Designing a minibinder against fern plastocyanin

The target is plastocyanin from the fern Dryopteris crassirhizoma, a small copper protein that carries electrons in photosynthesis. The binder is a helical minibinder of 82 residues.

Target sequence: AKVEVGDEVGNFKFYPDSITVSAGEAVEFTLVGETGHNIVFDIPAGAPGTVASELKAASMDENDLLSEDEPSFKAKVSTPGTYTFYCTPHKSANMKGTLTVK

Starting binder sequence: QFFLRGFSSPREAAAYILYLHKIGDPRAMRLLRRLVDSARSQEEFEEIARAFREAAEEMGLEKEYRIIIRQAEKRWARIMRR

Here is the predicted structure of the unmutated complex.
Amino acid sequence: AKVEVGDEVGNFKFYPDSITVSAGEAVEFTLVGETGHNIVFDIPAGAPGTVASELKAASMDENDLLSEDEPSFKAKVSTPGTYTFYCTPHKSANMKGTLTVK
Amino acid sequence: QFFLRGFSSPREAAAYILYLHKIGDPRAMRLLRRLVDSARSQEEFEEIARAFREAAEEMGLEKEYRIIIRQAEKRWARIMRR
């Protein structure tokens, strides 16, 4: 699966912002435009430690951004479920999405 | 000086870039890259890094600083690898 992160006009959005994949299928996030963005998964309250670890591994460091030098990031989540993710600097502007793992 | 045209000091440039990043202006990353690319030595890069730390402290922009300095360091590491 592929997701564009941002756009050429500067909107704070993921395209698409709702993705469904099979367990362990990669999602490739690719920067569009010059505004830096990242991808960080929310960890649901009460998530088992294995799921929490999986979501951390599927996330960028909150201080990192995609950039011209590093324009893409691959995430994999194997445990079925519905997970939310966001862009750290633009979370308050509702730059977020949903990954559904079957 | 190695500073961007239009700024009198690395502190002034850093403050502007931090502000642009805070408001989500794409010029922040563009100017950051230009500023880091202008450094001709590790010493000059460290002057830039110090300028960002000092500007961020004065402006109260710790979260913005953490992101900006990470990007600057990554860009500098790429330059030094060449």

The site is built from loops of the target and is strongly acidic. One stretch supplies Asp61, Glu62, Asp64, Glu68, Asp69 and Glu70, and a neighbouring loop adds Glu34. Among these charges lie the polar Asn63 and the nonpolar Leu65 and Pro89. All structures and outcomes here come from a prediction model, not from measurement, and real binding may differ.

The starting binder meets this surface mainly with its second and fourth helices. On helix 2, Pro26 rests against the target's Glu34 and Met29 against Leu65, while Arg30 and Arg33 form salt bridges with Glu34 and Glu68, respectively. Helix 4 presents Ile67, Arg70, Gln71, Lys74, Arg75 and Arg78, with Arg70 bridging to the target's Asp61 and Asp64. Each trial makes a mutation in the binder and is compared with the current lead, the best design so far, which at first is the starting design.

Trial 1 makes Ile67Val, and predicted affinity falls. In the current lead, Ile67 on helix 4 nestles against the target's Asn63, Leu65 and Pro89. Valine is also branched and nonpolar but is one carbon shorter, so it may fill that space less well. The model cannot place this variant on the target with confidence, which leaves its new contacts unknown and the explanation an inference from the old ones.

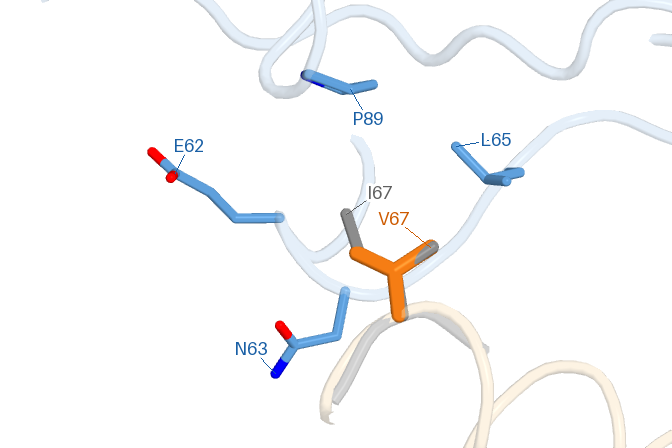
Ile67Val near the target's Glu62, Asn63, Leu65 and Pro89, with the old side chain in gray, the new one in orange and target residues in blue. Only one of the repeated predictions is pictured each time, with dashes for its possible hydrogen bonds; the text counts only contacts that most of the models share.

Trial 2 makes Lys74Met, which comes out far behind in the prediction. Lys74, on helix 4, forms salt bridges with the target's Asp64 and Glu70. Methionine has a similar length and flexibility but no charge, and with it no dependable binding pose emerges. The likely loss is the positive tip that pairs with those carboxylates.

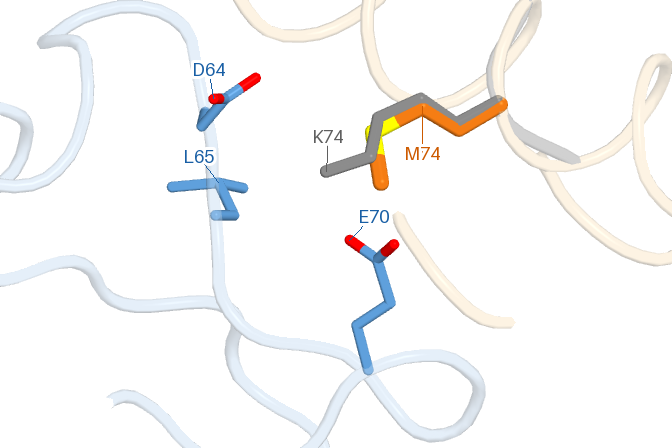
Lys74Met, laid onto the earlier design's pose, with the target's Asp64, Leu65 and Glu70.

Trial 3 is Arg30Val, and predicted affinity drops. Arg30 reaches from helix 2 to pair with the target's Glu34, away from the main acidic stretch. Valine is short and uncharged and cannot make that salt bridge, and it is also less suited to a helix. Either could contribute, since the variant's position on the target is too uncertain to tell them apart.

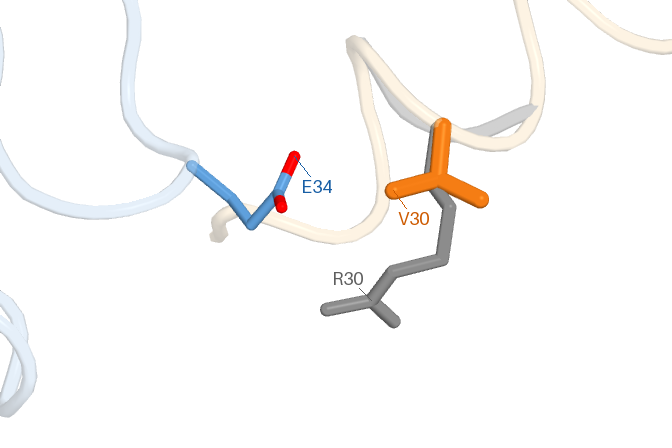
Arg30Val beside the target's Glu34.

With Arg66His, trial 4 comes out behind in the prediction. Arg66 on helix 4 only grazes the target's Asn63, and the histidine variant has no reliable placement. So slight a contact does not explain the result. Histidine replaces a flexible, charged chain with a mostly neutral ring, but this trial alone cannot say which difference matters.

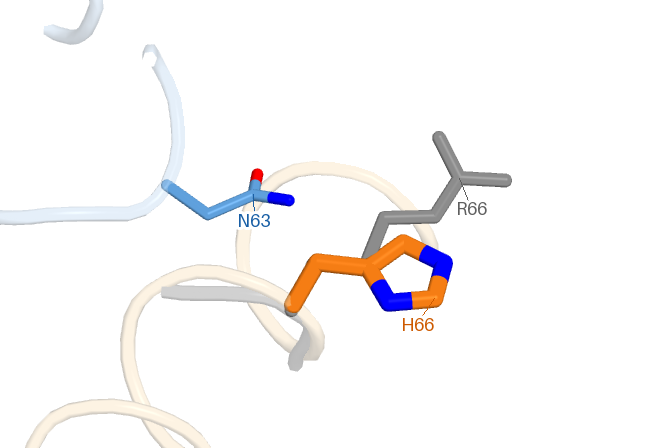
Arg66His beside the target's Asn63.

Trial 5 makes Arg75Tyr, and predicted affinity falls. Arg75, further along helix 4, forms a salt bridge with the target's Asp69. Tyrosine is large and can donate a hydrogen bond, but it offers an aspartate no opposite charge. The model is unsure how this variant sits, and the missing ion pair is a plausible cause.

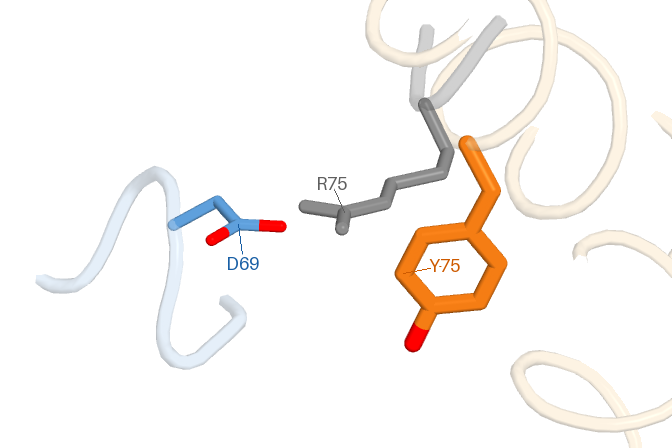
Arg75Tyr beside the target's Asp69.

In trial 6, Met29Asp sends predicted affinity sharply down. Met29 on helix 2 lies against the target's Leu65, one nonpolar side chain on another. Aspartate is too short and polar to take over that role, and it brings a negative charge toward a surface already rich in them. Both effects probably count, though the variant yields no trustworthy pose in which to check.

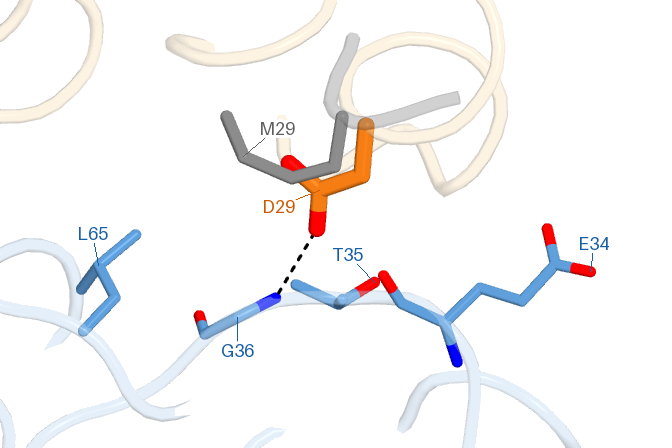
Met29Asp with the target's Glu34, Thr35, Gly36 and Leu65.

Trial 7 makes Lys74Ser and comes out far behind in the prediction. Serine has neither the reach nor the charge for the lysine's salt bridges to the target's Asp64 and Glu70, and the binder's placement is again uncertain. A long nonpolar residue and a short polar one have now both fared badly here, which points to the positive charge as the feature that matters.

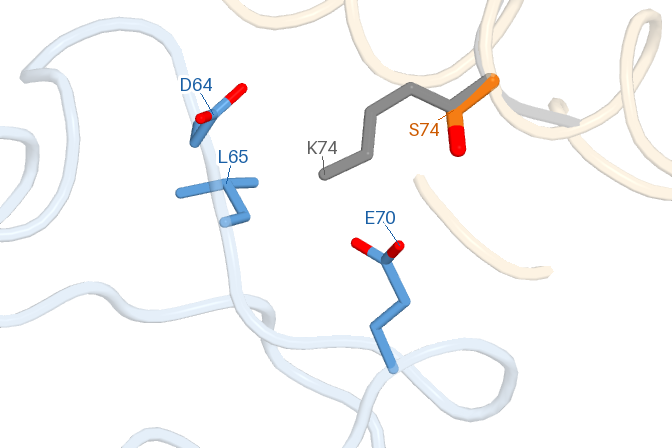
Lys74Ser, laid onto the earlier design's pose, with the target's Asp64, Leu65 and Glu70.

Trial 8 is Gln71Asp, and predicted affinity falls steeply. Gln71 on helix 4 lies against the target's Leu65 and hydrogen bonds to its backbone. Aspartate is shorter, lacks glutamine's donor group and would put a negative charge near the target's Asp64. With no convincing pose for the variant, the cause could be the hydrogen bond, the packing or the charge.

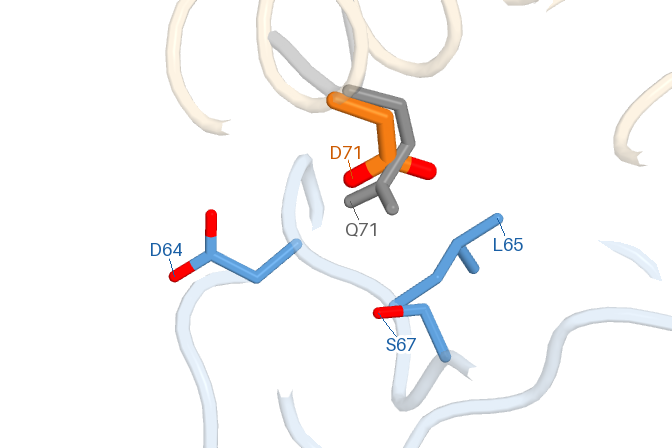
Gln71Asp, laid onto the earlier design's pose, with the target's Asp64, Leu65 and Ser67.

Trial 9 is Gln71Met, and predicted affinity rises steeply. Methionine gives up the hydrogen bond to the backbone of the target's Leu65 but still lies against that residue, so the bond is evidently dispensable. A flexible nonpolar chain probably suits leucine better than an amide does, and costs less to remove from water. That reading also fits aspartate, which moves the position in the opposite chemical direction. Gln71Met is carried forward, and this design becomes the current lead.

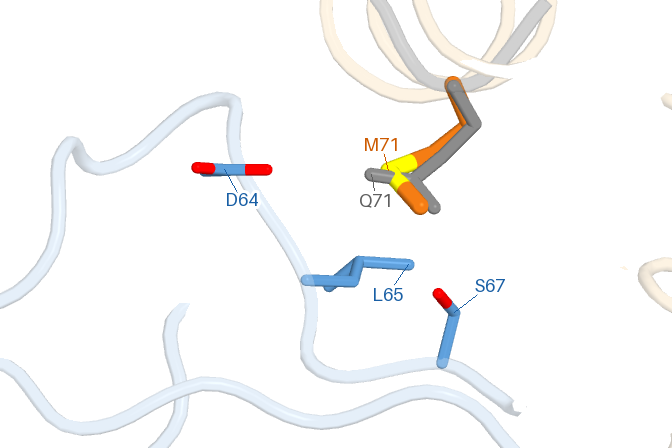
Gln71Met with the target's Asp64, Leu65 and Ser67.

Trial 10 makes Met29Asp, this time with Met71 in place, and it comes out far behind in the prediction. Met29 still touches the target's Leu65 in the current lead, and swapping it for aspartate once more leaves the model unable to settle on a pose. The gain at position 71 does not appear to make a carboxylate here any more tolerable.

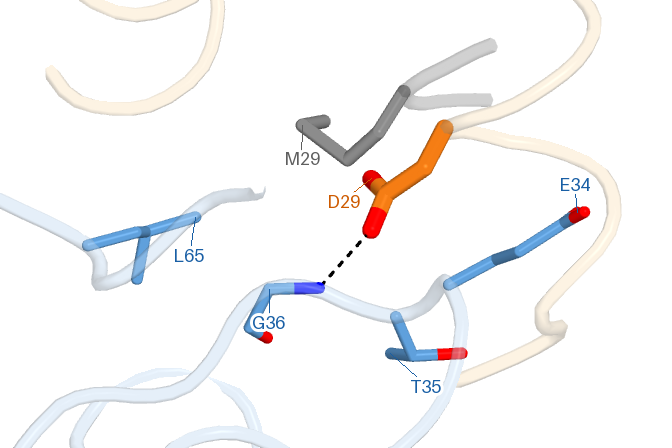
Met29Asp with the target's Glu34, Thr35, Gly36 and Leu65.

In trial 11, Arg78Leu brings a large fall in predicted affinity. Arg78 sits toward the end of helix 4. In the starting design it bridges to the target's Asp69 and Glu70, while in the current lead it concentrates on Asp69, lying against it, pairing with its carboxylate and hydrogen bonding to its backbone. Leucine can supply neither polar interaction, which probably contributes to the fall, and the variant is not placed reliably.

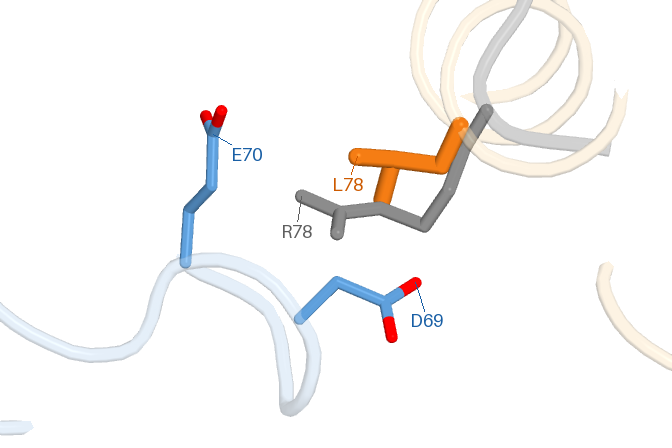
Arg78Leu beside the target's Asp69 and Glu70.

Trial 12 makes Ile67Tyr, and predicted affinity drops a long way. The isoleucine's place against the target's Asn63, Leu65 and Pro89 must now take a much larger ring with a polar tip, and no clear binding arrangement results. Since the smaller valine also lost ground, on the starting design, this spot seems to need a close match in size and shape.

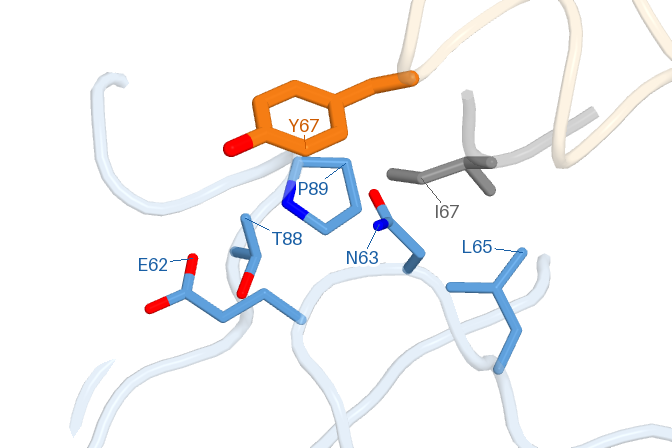
Ile67Tyr with the target's Glu62, Asn63, Leu65, Thr88 and Pro89.

Trial 13 makes Arg66Lys, and predicted affinity is essentially unchanged. Lysine brushes the target's Asn63 just as arginine does. Both are long, flexible and positive, and nothing at this edge of the interface seems to need arginine's particular head group. The current lead keeps Arg66.

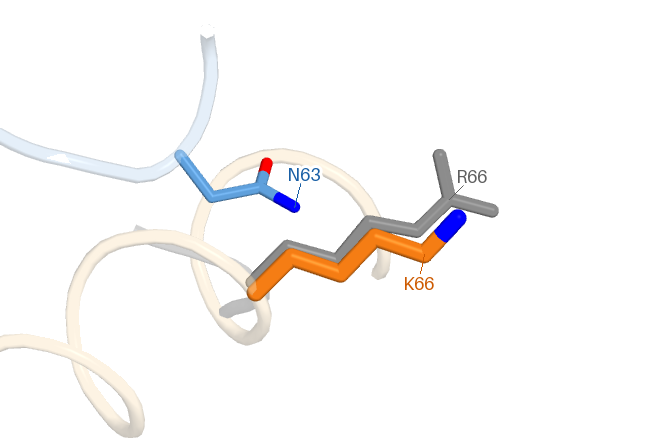
Arg66Lys beside the target's Asn63.

With Arg66Gln, trial 14 comes out about level in the prediction. Glutamine keeps the faint contact with the target's Asn63 while dropping the positive charge. Charge therefore seems to matter little at this position, even against so acidic a target, and it is unlikely to be the whole reason that histidine fell behind. The current lead stays as it is.

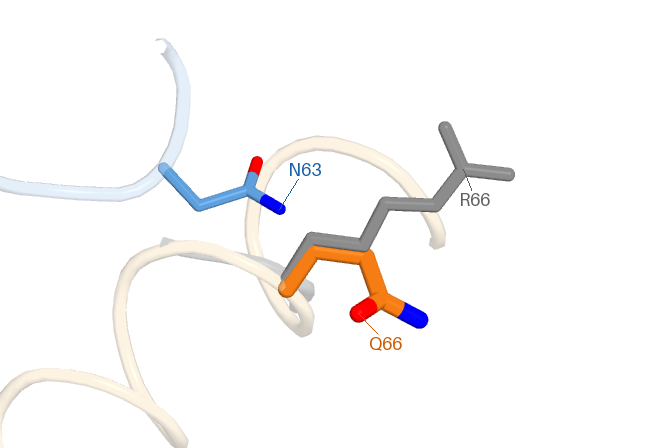
Arg66Gln beside the target's Asn63.

Trial 15 makes Arg66Tyr, and predicted affinity falls sharply. Tyrosine, like the arginine it replaces, makes only glancing contact with the target's Asn63, so the contacts do not account for the result. Across the variants at this position, flexible polar chains are tolerated and both rings lose ground. A rigid ring may disturb the binder's own helix packing, but that is conjecture.

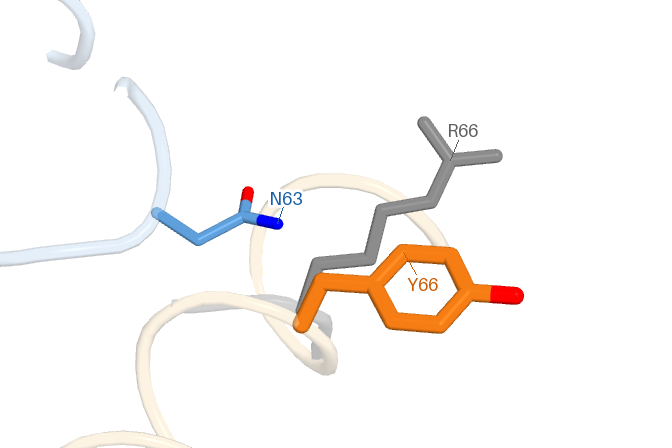
Arg66Tyr beside the target's Asn63.

Trial 16 is Arg75Ser, which comes out far behind in the prediction. Arginine's salt bridge to the target's Asp69 disappears, and serine makes no consistent contact with the target at all. A small hydroxyl side chain apparently cannot span the gap that arginine crosses.

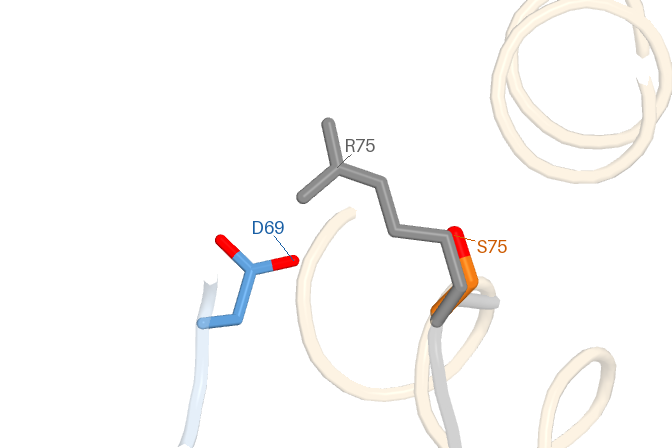
Arg75Ser beside the target's Asp69.

In trial 17, Arg75Asn lowers predicted affinity by a wide margin. Asparagine just reaches the target's Asp69, but a light touch from a neutral amide replaces a salt bridge. Tyrosine, serine and asparagine differ greatly in size and all lack positive charge, so the simplest inference is that this position needs the ion pair.

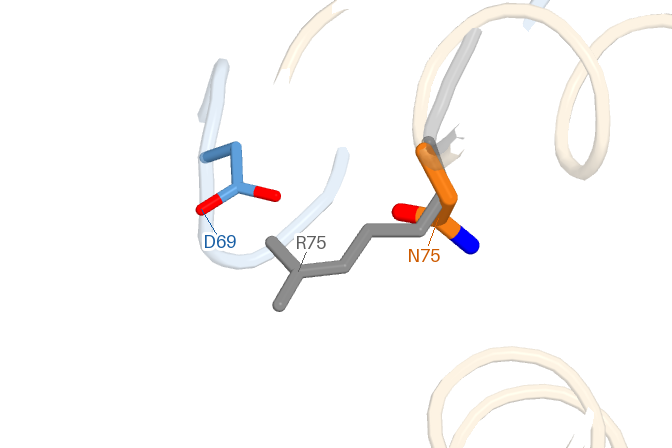
Arg75Asn beside the target's Asp69.

Trial 18 makes Arg78Ala, and predicted affinity falls. Alanine retains only a marginal contact with the target's Asp69, losing the salt bridge and the backbone hydrogen bond. The fall is smaller than with leucine, although neither residue can make those interactions. Perhaps a bulky nonpolar group beside a carboxylate adds a penalty that a methyl group avoids.

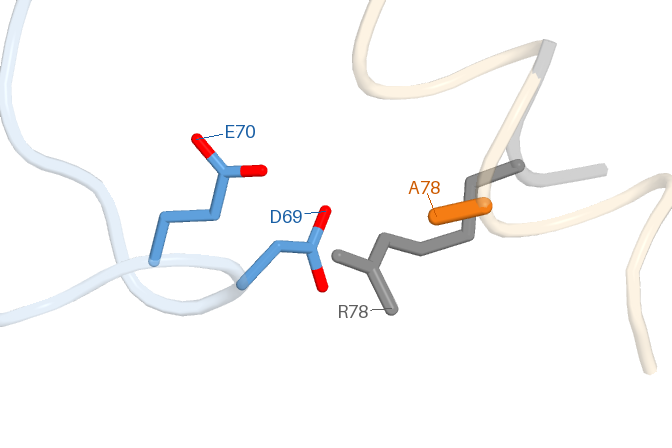
Arg78Ala beside the target's Asp69 and Glu70.

Trial 19 makes His21Phe, which comes out ahead in the prediction. His21, on helix 1, only skims the target's Pro89, whereas phenylalanine sits against both Pro89 and Leu65. The larger, nonpolar ring probably extends the hydrophobic contact that the binder's Ile67 and Met71 already make in this area. His21Phe is carried forward into the current lead.

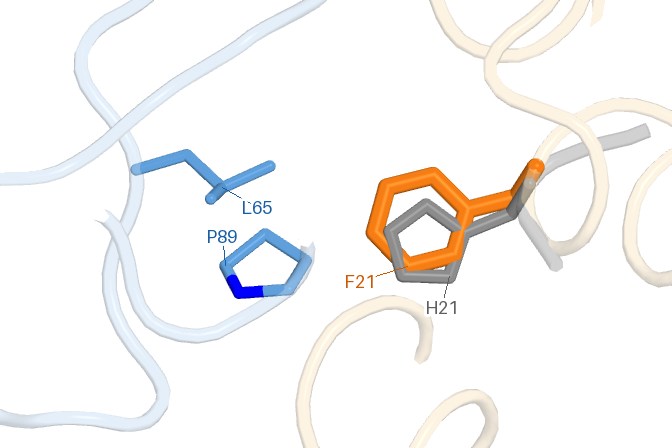
His21Phe with the target's Leu65 and Pro89.

The best design overall is therefore His21Phe+Gln71Met. It comes out far ahead of the starting design in the prediction, and its interface is modelled with confidence. Each mutation was tested as a single step, and Gln71Met gave the larger predicted gain.

Final binder sequence: QFFLRGFSSPREAAAYILYLFKIGDPRAMRLLRRLVDSARSQEEFEEIARAFREAAEEMGLEKEYRIIIRMAEKRWARIMRR

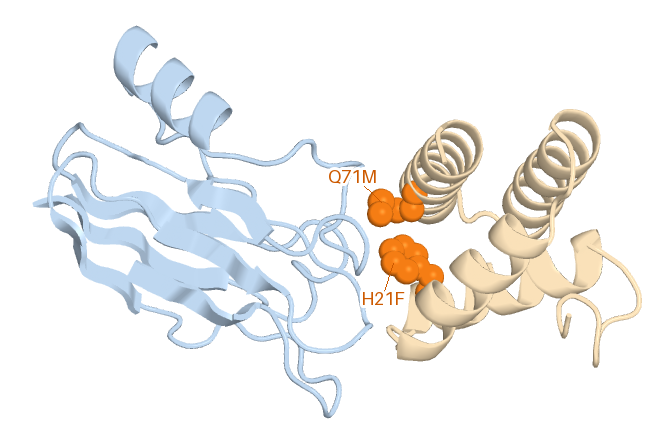
The whole final complex, with the target in pale blue, the binder in pale orange and the side chains that differ from the start as orange spheres.

The predictions favor a binder that covers the target's Leu65 and Pro89 with well-fitted nonpolar side chains. Phe21 and Ile67 of the binder touch both, and Met71 lies against Leu65 and, in the final model, Asp64. Position 67 does better with isoleucine than with either the smaller valine or the larger tyrosine, and position 71 does better with methionine than with a hydrogen-bonding amide. Met29 is worth keeping, although it is not among the final model's contacts and only aspartate was tried in its place.

Around that patch, the predictions favor long, positively charged side chains that reach the target's carboxylates: Arg30 to Glu34, Lys74 to Asp64 and Glu70, and both Arg75 and Arg78 to Asp69. Every neutral replacement tried at these positions lowers predicted affinity. In the final model the binder's Arg33 also pairs with Glu68 and Asp69, Arg70 pairs with Asp61 and Asp64, and Pro26 rests on Glu34, but none of these was mutated, so their importance is untested.

The changes that the predictions disfavor are removing those tested salt bridges, placing aspartate near the target's Leu65 at binder position 29 or 71, and putting a ring at position 66, where arginine, lysine and glutamine serve about equally. As modelled, this target wants a snug hydrophobic centre with positive charges placed to meet its acidic rim.